Designing an antibody against a RelE/ParE family toxin

The target is a bacterial type II toxin-antitoxin system RelE/ParE family toxin: MKGCELSPEARDDLQEIWTYIASDNPGAADKLEEDIYAACEFLSENPHVGHKRPDLTDEPVRFWPVRGHYLVMYLPDTKPLKIVRILQGARDASSQLQS

The starting antibody Fv, with heavy (H:) and light (L:) chains each numbered sequentially, is: VH: QVQLVQSGAEVKKPGASVKVSCKASGYTSTYYYIHWVRQAPGQGLEWMGEIMPRFGTTNYNEKFKSRVTMTRDTSTSTVYMELSSLRSEDTAVYYCARWKHFGPSSLWGQGTTVTVSS VL: DIQMTQSPSSLSASVGDRVTITCRASQGIKKFLAWYQQKPGKAPKLLIYSASKLQTGVPSRFSGSGSGTDFTFTISSLQPEDIATYYCQQRYEGSYTFGQGTKLEIK

Predicted structure:
């Protein structure tokens, strides 16, 4: 059995992303949510495909892009796979991690 | 039509366990959570925990964490909630429900009455 | 843990009255709040999500407002079929919390 688990912070990240998009297009927000969960499932089966970012953090985490605008931050050596954050944009990642 | 259908009423003695089932019918979404909520007679709603059937991952209310186990059978689209070491105060209606974390739609089972009596 | 405090715990009103119920969170929850209606012997029914968004098929006399810690639920003109208990529910953290409920009766 493989699977992933979103941290409380990652759930809040997803809620914020969903809410932002849904103000204009609830259907697009739902589609993105589905794509993020599908990415998380893919990562649970392929935990080491994401990139390390030592410029952002010393933690043993990896990053995986979704739709070019979002990063799934996860702990590759966890079972179930722990999704730590879901961040907006690569250039904004450091500011989101410091909050 | 999408429905959540729960198993029938149970009468249990203190110290026993109860296992309530919740079957999704007509449902095709891949990623969703099933929540369990109970309601003692004349009381409010109390969230017990959740399971994501696709992954089998769970998140329990701390109050119940030592006594509750949620499982699923993906071949029958069924989830289960088992509560052990029953006490009289566990007498309640137990609901399974599906809701999004923040979006529209909320789907509830019909409820399962569990009576714990000496 | 986020605690949700509803007010009042019960109220009695006449058909046609404006009814207001409030819910206060112990910490900020943005707009991640839902309102439910529960009739005797039935499962709860979602009325409002995201503090102010009406669920499909819910009559327009129901409304919600608020963000942060203070939320309000309103029935603009009470109808006989609105006899029920109403609950708020926060959905901001992974431990979903309901208010204690407000029992609404018709005079």

Every structure and binding outcome here is computed, and nothing has been measured.

Step 1 changes H:Tyr31 to Leu, H:Phe55 to Leu and L:Tyr96 to Asp. H:Tyr31 lies against the target's Glu34, Tyr37 and Ala38 and hydrogen-bonds to Glu41; H:Phe55 covers Gly3, Cys4 and Glu41; L:Tyr96 grazes Arg11. What follows for target engagement?

Prediction: Probably much weaker engagement. No reliable pose emerges, perhaps because leucines cannot replace the broad rings or the hydroxyl. Only improvements are carried forward, so the start remains the running best.

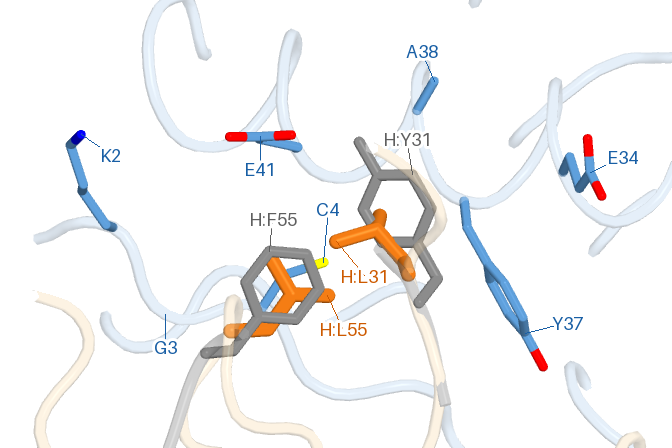
H:Tyr31 to Leu and H:Phe55 to Leu near target Cys4, Tyr37 and Glu41, with old side chains gray, new ones orange and the target blue. Each close-up shows one of several predicted models, with close polar atoms joined by dashes; the discussion ignores those that don't recur across predictions.

Step 2 changes H:Tyr31 to Arg, H:Arg54 to Ser, H:Thr58 to Ile and L:Tyr92 to Glu. H:Tyr31 and H:Arg54 both hold Glu41, H:Thr58 brushes Glu5, and L:Tyr92 rests on Asp12. Should you prioritize this variant?

Prediction: No, binding falls sharply. The model finds no dependable placement. Both polar partners of Glu41 are replaced, and Asp12 may repel the new glutamate.

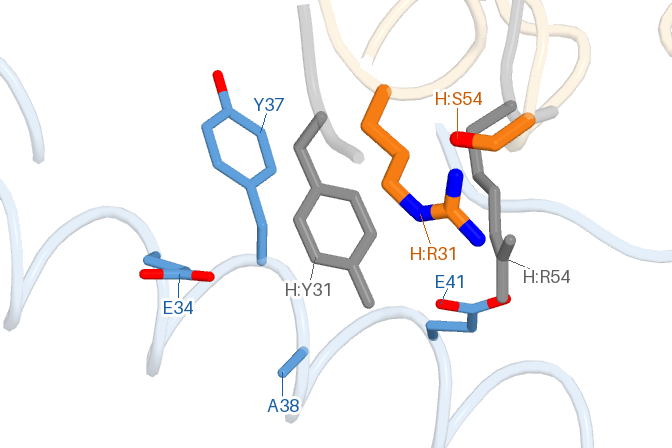
H:Tyr31 to Arg and H:Arg54 to Ser, laid onto the earlier pose near Tyr37 and Glu41.

Step 3 changes H:Tyr31 to Glu, H:Phe102 to Tyr, L:Lys30 to Ser and L:Tyr92 to Asn. Besides the tyrosine contacts just described, H:Phe102 meets Leu14, Gln15 and Trp18, and L:Lys30 pairs with Glu16. What happens to the strength of the complex?

Prediction: It weakens greatly. Again the pose is uncertain. Adding a negative charge and removing a positive one probably suits these acidic helices poorly.

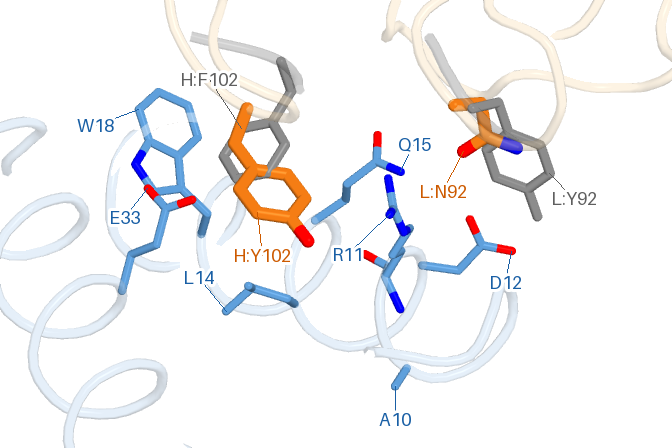
H:Phe102 to Tyr and L:Tyr92 to Asn, laid onto the earlier pose near Asp12, Gln15 and Trp18.

Step 4 changes H:Lys100 to Arg, L:Lys53 to Asn and L:Glu93 to Asn. H:Lys100, in CDR-H3, forms salt bridges with Asp30 and Glu33; L:Lys53 has no steady contact; L:Glu93 skims Asp12. Is this a stronger binder than the running best?

Prediction: Yes, stronger, and it becomes the running best. H:Arg100 keeps both bridges and lies against Asp30. L:Asn93 meets Pro8 and makes a backbone hydrogen bond to Asp12, while L:Asn53 stays clear. Removing an acid beside Asp12 plausibly helps, though no substitution is isolated.

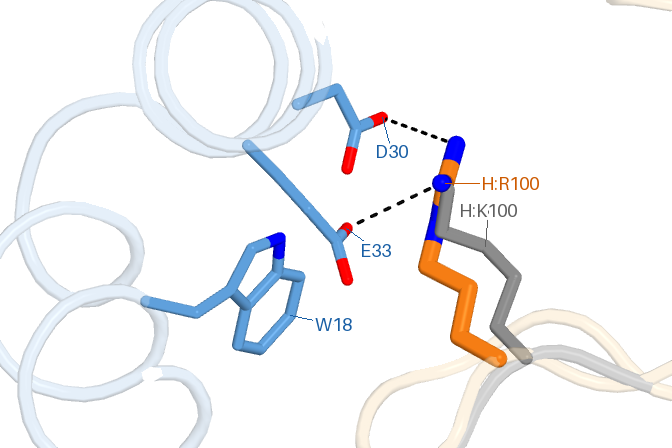
H:Lys100 to Arg beside Trp18, Asp30 and Glu33.

Step 5 changes H:Phe55 to Lys, H:Thr57 to Trp and H:His101 to Gln. The first two, in CDR-H2, touch the Cys4 patch and Pro80 respectively; H:His101 hydrogen-bonds to Arg11. How does engagement respond?

Prediction: Probably far weaker. H:Lys55 bridges to Glu41 and Glu45, H:Trp57 reaches Lys2, Gly3 and Glu41, and H:Gln101 only brushes the target. The pose shifts, and H:Tyr33 and H:Glu50 leave Arg11 for Lys2, apparently a poor trade.

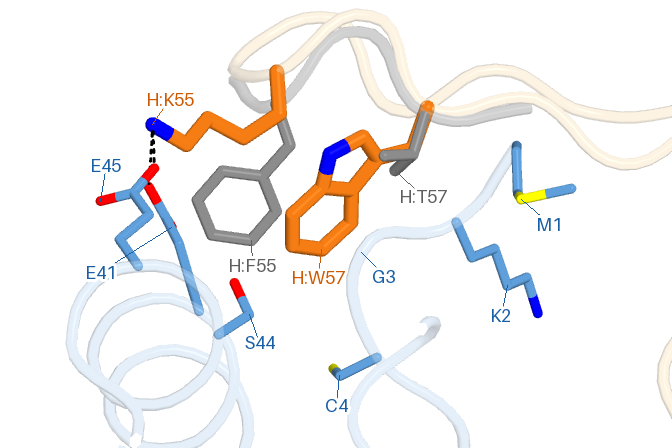
H:Thr57 to Trp and H:Phe55 to Lys near Lys2, Glu41 and Glu45, with the old binder laid onto the new pose.

Step 6 changes H:His101 to Gly, H:Phe102 to Gly, L:Ile29 to Val and L:Arg91 to Ser. The heavy pair touch Arg11 and Gln15 respectively, L:Ile29 has no stable contact, and L:Arg91 grazes Asp12. Is this variant worth prioritizing?

Prediction: Yes, binding rises, making it the running best. Both glycines form backbone hydrogen bonds to Glu33, L:Ser91 bonds to Gln15 through backbone and side chain, and L:Ser50 reaches Thr19. H:Arg100 gives up its Glu33 bridge. Smaller side chains may let the loops settle closer.

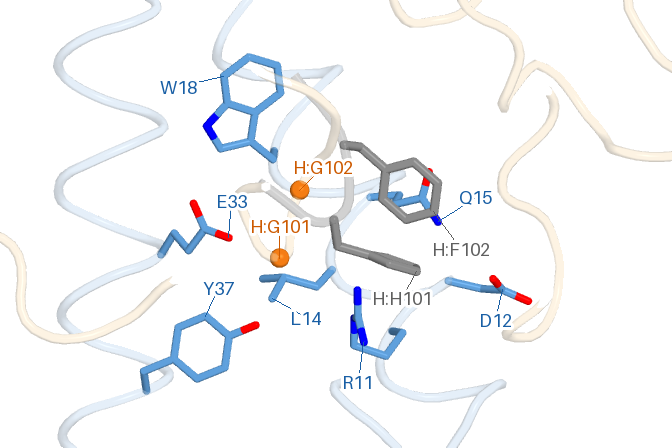
H:His101 to Gly and H:Phe102 to Gly near Arg11, Gln15 and Glu33.

Step 7 changes L:Tyr49 to Arg, L:Ser50 to Arg and L:Tyr96 to Glu. Framework residue L:Tyr49 rests on Trp18, while the others hydrogen-bond to Thr19 and Arg11 respectively. What does this do to the complex?

Prediction: It weakens it. L:Arg49 meets Gln15 and Trp18, and L:Arg50 pairs with Glu16, but L:Lys30 loses that partner. Arg11 loses H:Tyr33 and gains nothing from L:Glu96. The new charges seem to displace useful contacts.

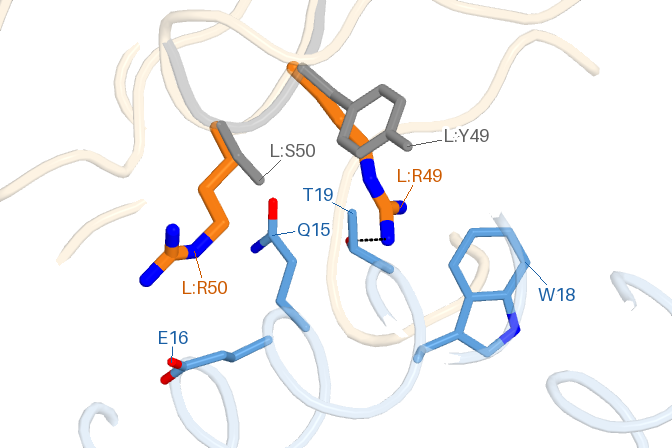
L:Tyr49 to Arg and L:Ser50 to Arg near Glu16, Trp18 and Thr19, with the old binder laid onto the new pose.

Step 8 changes L:Lys30 to Glu, L:Asn53 to Leu, L:Ser91 to Ala and L:Tyr96 to Asp. In order, the old residues pair with Glu16, skim Thr19 and Ser23, bond to Gln15 and bond to Arg11. Does this bind more strongly?

Prediction: No, more weakly. L:Glu30 and L:Asp96 find no steady partner, and L:Ala91 keeps only the backbone bond. Lost polar contacts and repulsion from Glu16 are likely causes.

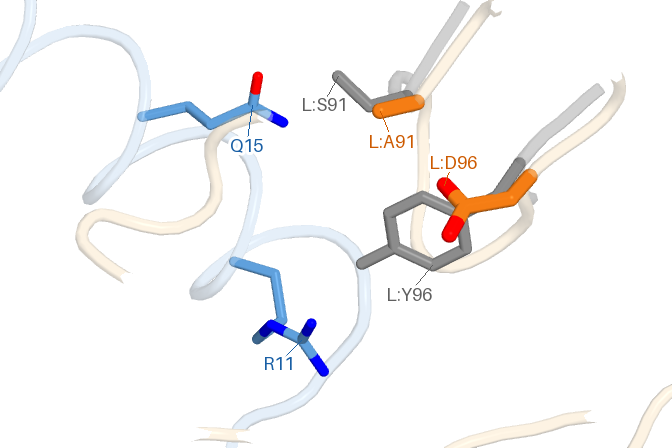
L:Ser91 to Ala and L:Tyr96 to Asp beside Gln15 and Arg11.

Step 9 changes H:Tyr33 to Ser, H:Phe55 to Leu, H:Gly103 to Ala and L:Phe32 to Gly. The three rings cover Arg11, the Cys4 patch, and Asp12, Gln15 and Glu16, respectively; H:Gly103 brushes Gln15. What do you expect for engagement?

Prediction: Probably much weaker. H:Ala103 gains Trp18, but H:Ser33 loses Arg11, H:Leu55 loses Gly3 and L:Gly32 hardly reaches Gln15. Too much packing surface seems to be gone.

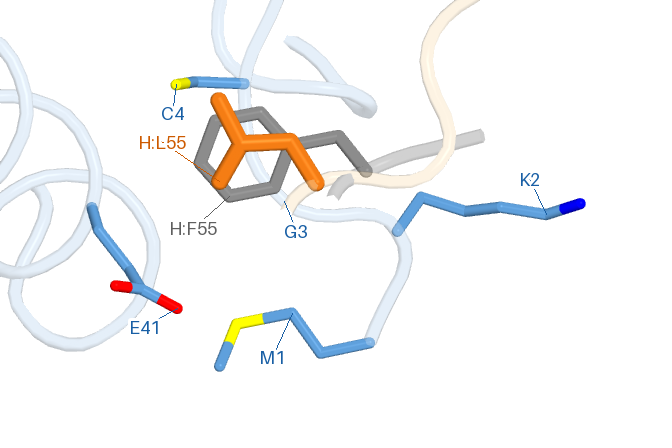
H:Phe55 to Leu near Gly3, Cys4 and Glu41.

Step 10 changes H:Tyr33 to Trp, H:Phe55 to Val, H:Arg100 to Tyr and L:Gly94 to Tyr. The first two cover Arg11 and the Cys4 patch, H:Arg100 touches Trp18 and bridges to Asp30, and L:Gly94 grazes Pro8. Should this be a priority?

Prediction: No, binding drops steeply. H:Trp33 and L:Tyr94 lie against Arg11, and H:Tyr100 hydrogen-bonds to Asp30. However, H:Val55 merely skims Met1, and vacating the Cys4 patch may outweigh the gains.

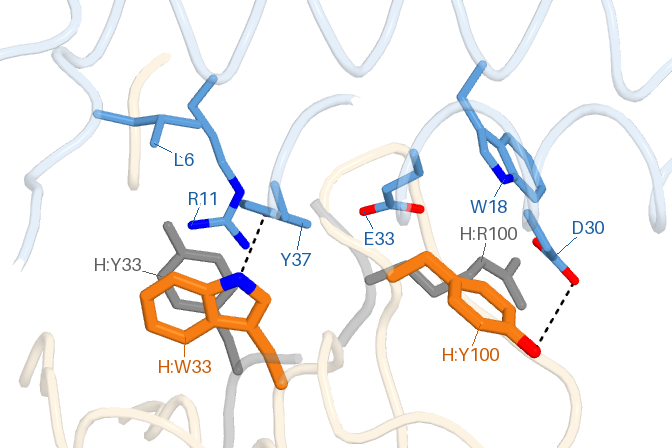
H:Arg100 to Tyr and H:Tyr33 to Trp near Arg11, Trp18 and Asp30.

Step 11 changes H:Tyr33 to Asp, H:Gly101 to Pro, L:Phe32 to Ser and L:Gly94 to Asp. The old residues meet Arg11, Glu33, the helix around Gln15, and Pro8, respectively. How is the complex affected?

Prediction: It is greatly weakened. Both aspartates bridge to Arg11, but L:Ser32 scarcely makes contact, and the hydrogen bonds to Glu33 and from L:Ser91 vanish. Proline has no backbone NH to donate, and charge pairs apparently cannot cover these losses.

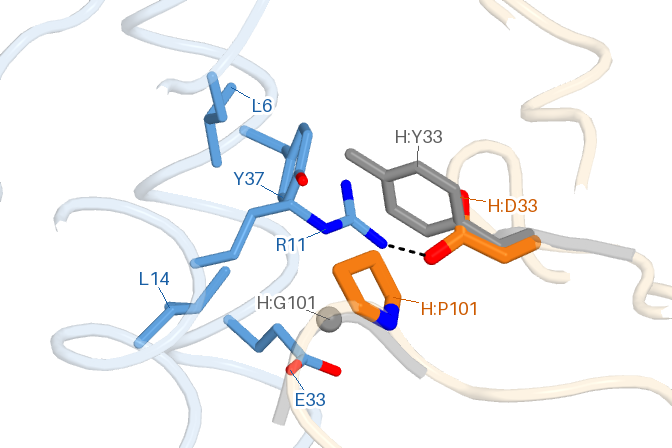
H:Gly101 to Pro and H:Tyr33 to Asp near Arg11, Glu33 and Tyr37.

Step 12 changes H:Thr57 to Asn, H:Gly101 to Met, H:Gly102 to Arg and L:Tyr96 to Ala. H:Thr57 brushes Cys4 and Glu5, the glycines bond to Glu33, and L:Tyr96 bonds to Arg11. Is this stronger than the running best?

Prediction: No, weaker. H:Met101 lies against Arg11, but the Glu33 bonds disappear, as do those of L:Tyr96 and L:Ser91. These losses together probably explain the decline.

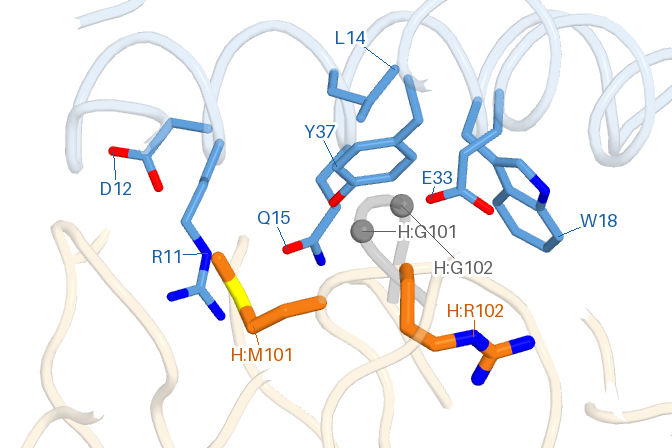
H:Gly101 to Met and H:Gly102 to Arg near Arg11, Gln15 and Glu33.

Step 13 changes H:Tyr33 to Asn, H:Gly101 to Pro and L:Tyr49 to Arg, residues that meet Arg11, Glu33 and Trp18 respectively. What is the consequence for engagement?

Prediction: Probably weaker. L:Arg49 keeps Trp18 and bridges to Glu33, and H:Pro101 trades its hydrogen bond for contact with Tyr37. H:Asn33 only grazes Arg11, which may again miss the tyrosine ring.

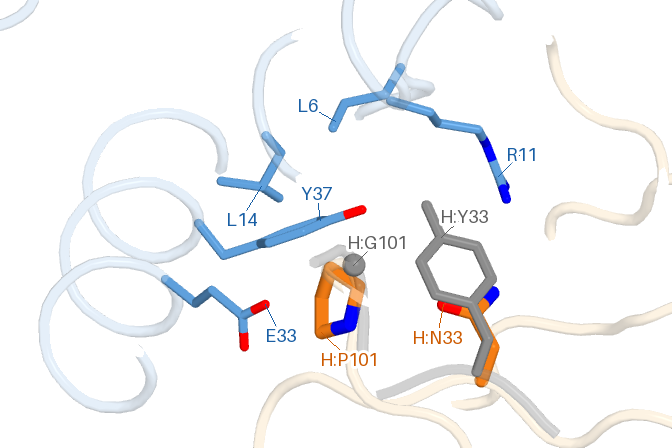
H:Gly101 to Pro and H:Tyr33 to Asn near Arg11, Glu33 and Tyr37.

Step 14 changes H:Ser106 to Asp, L:Asn53 to Ile and L:Asn93 to Arg. H:Ser106 has no steady contact, L:Asn53 skims Thr19 and Ser23, and L:Asn93 makes a backbone bond to Asp12. Should you favor this variant?

Prediction: No particular reason; binding is about the same, so the running best stands. L:Ile53 meets Ser23, and L:Arg93 keeps the backbone bond while adding an Asp12 salt bridge. The contacts do not explain why nothing is gained.

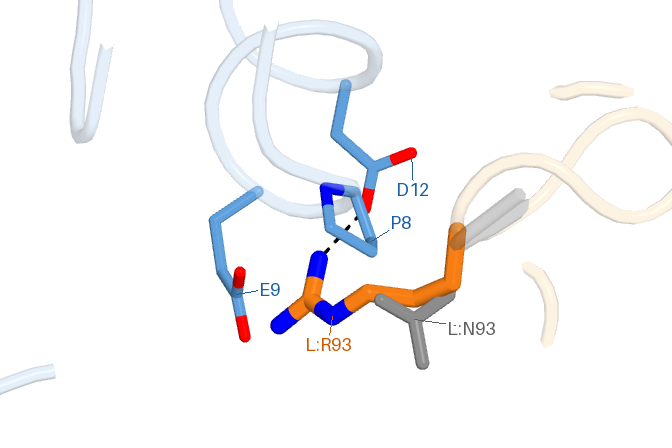
L:Asn93 to Arg beside Pro8, Glu9 and Asp12.

Step 15 changes H:Arg100 to Pro, H:Gly101 to His and L:Asn93 to Leu. The old residues engage Trp18 and Asp30, Glu33, and Asp12, respectively. What happens to the complex's strength?

Prediction: Nothing notable. L:Leu93 keeps the backbone bond and meets Pro8 and Glu9. Yet H:Pro100 loses contact, H:His101 only brushes Glu33, and L:Ser91 releases Gln15. These losses leave the even outcome unexplained.

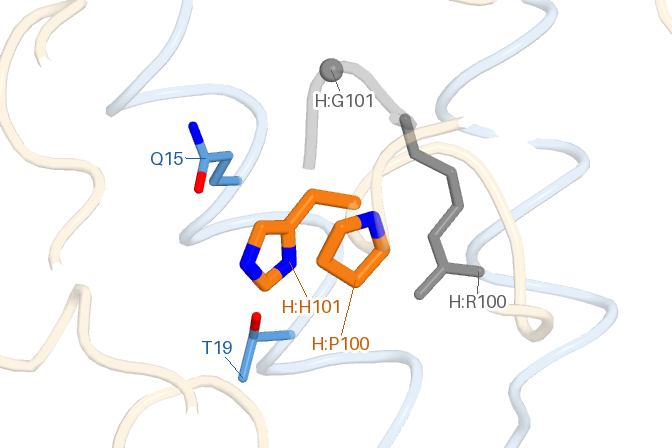
H:Gly101 to His and H:Arg100 to Pro with Gln15 and Thr19, the old binder laid onto the new pose.

The overall best combines the substitutions of steps 4 and 6 and is predicted to bind far better than the start: VH: QVQLVQSGAEVKKPGASVKVSCKASGYTSTYYYIHWVRQAPGQGLEWMGEIMPRFGTTNYNEKFKSRVTMTRDTSTSTVYMELSSLRSEDTAVYYCARWRGGGPSSLWGQGTTVTVSS VL: DIQMTQSPSSLSASVGDRVTITCRASQGVKKFLAWYQQKPGKAPKLLIYSASNLQTGVPSRFSGSGSGTDFTFTISSLQPEDIATYYCQQSYNGSYTFGQGTKLEIK

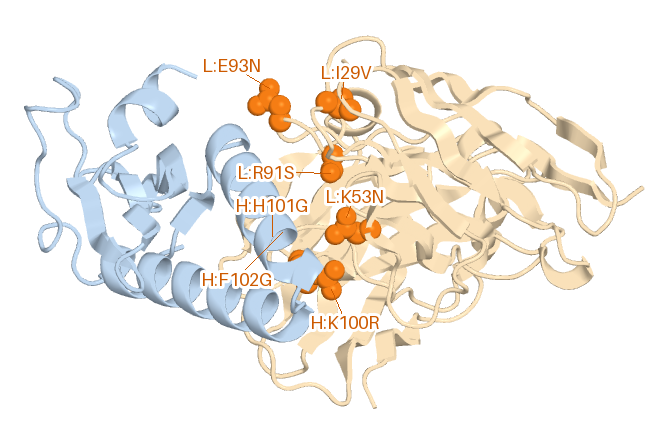
The whole final complex, with the target pale blue, the binder pale orange and side chains that differ from the start as orange spheres.

Since substitutions always came in groups, lessons about single positions are inferences. The predictions favor keeping aromatic side chains at H:Tyr31 against Tyr37, H:Phe55 over Cys4, H:Tyr33 and L:Tyr96 at Arg11, L:Phe32 along Gln15 and L:Tyr49 on Trp18. They also favor retaining the charge pairs of H:Glu50 with Arg11, H:Arg54 with Glu41 and L:Lys30 with Glu16.

Glycines at H:101 and H:102 and serine at L:91 suit hydrogen bonding to Glu33 and Gln15, although those contacts, like that of H:Arg100, do not each appear essential. L:93 tolerates Asn, Arg or Leu, all keeping the backbone bond to Asp12. The predictions argue against placing acids beside the target's acidic residues, shrinking the aromatic anchors, or giving up established packing for new salt bridges.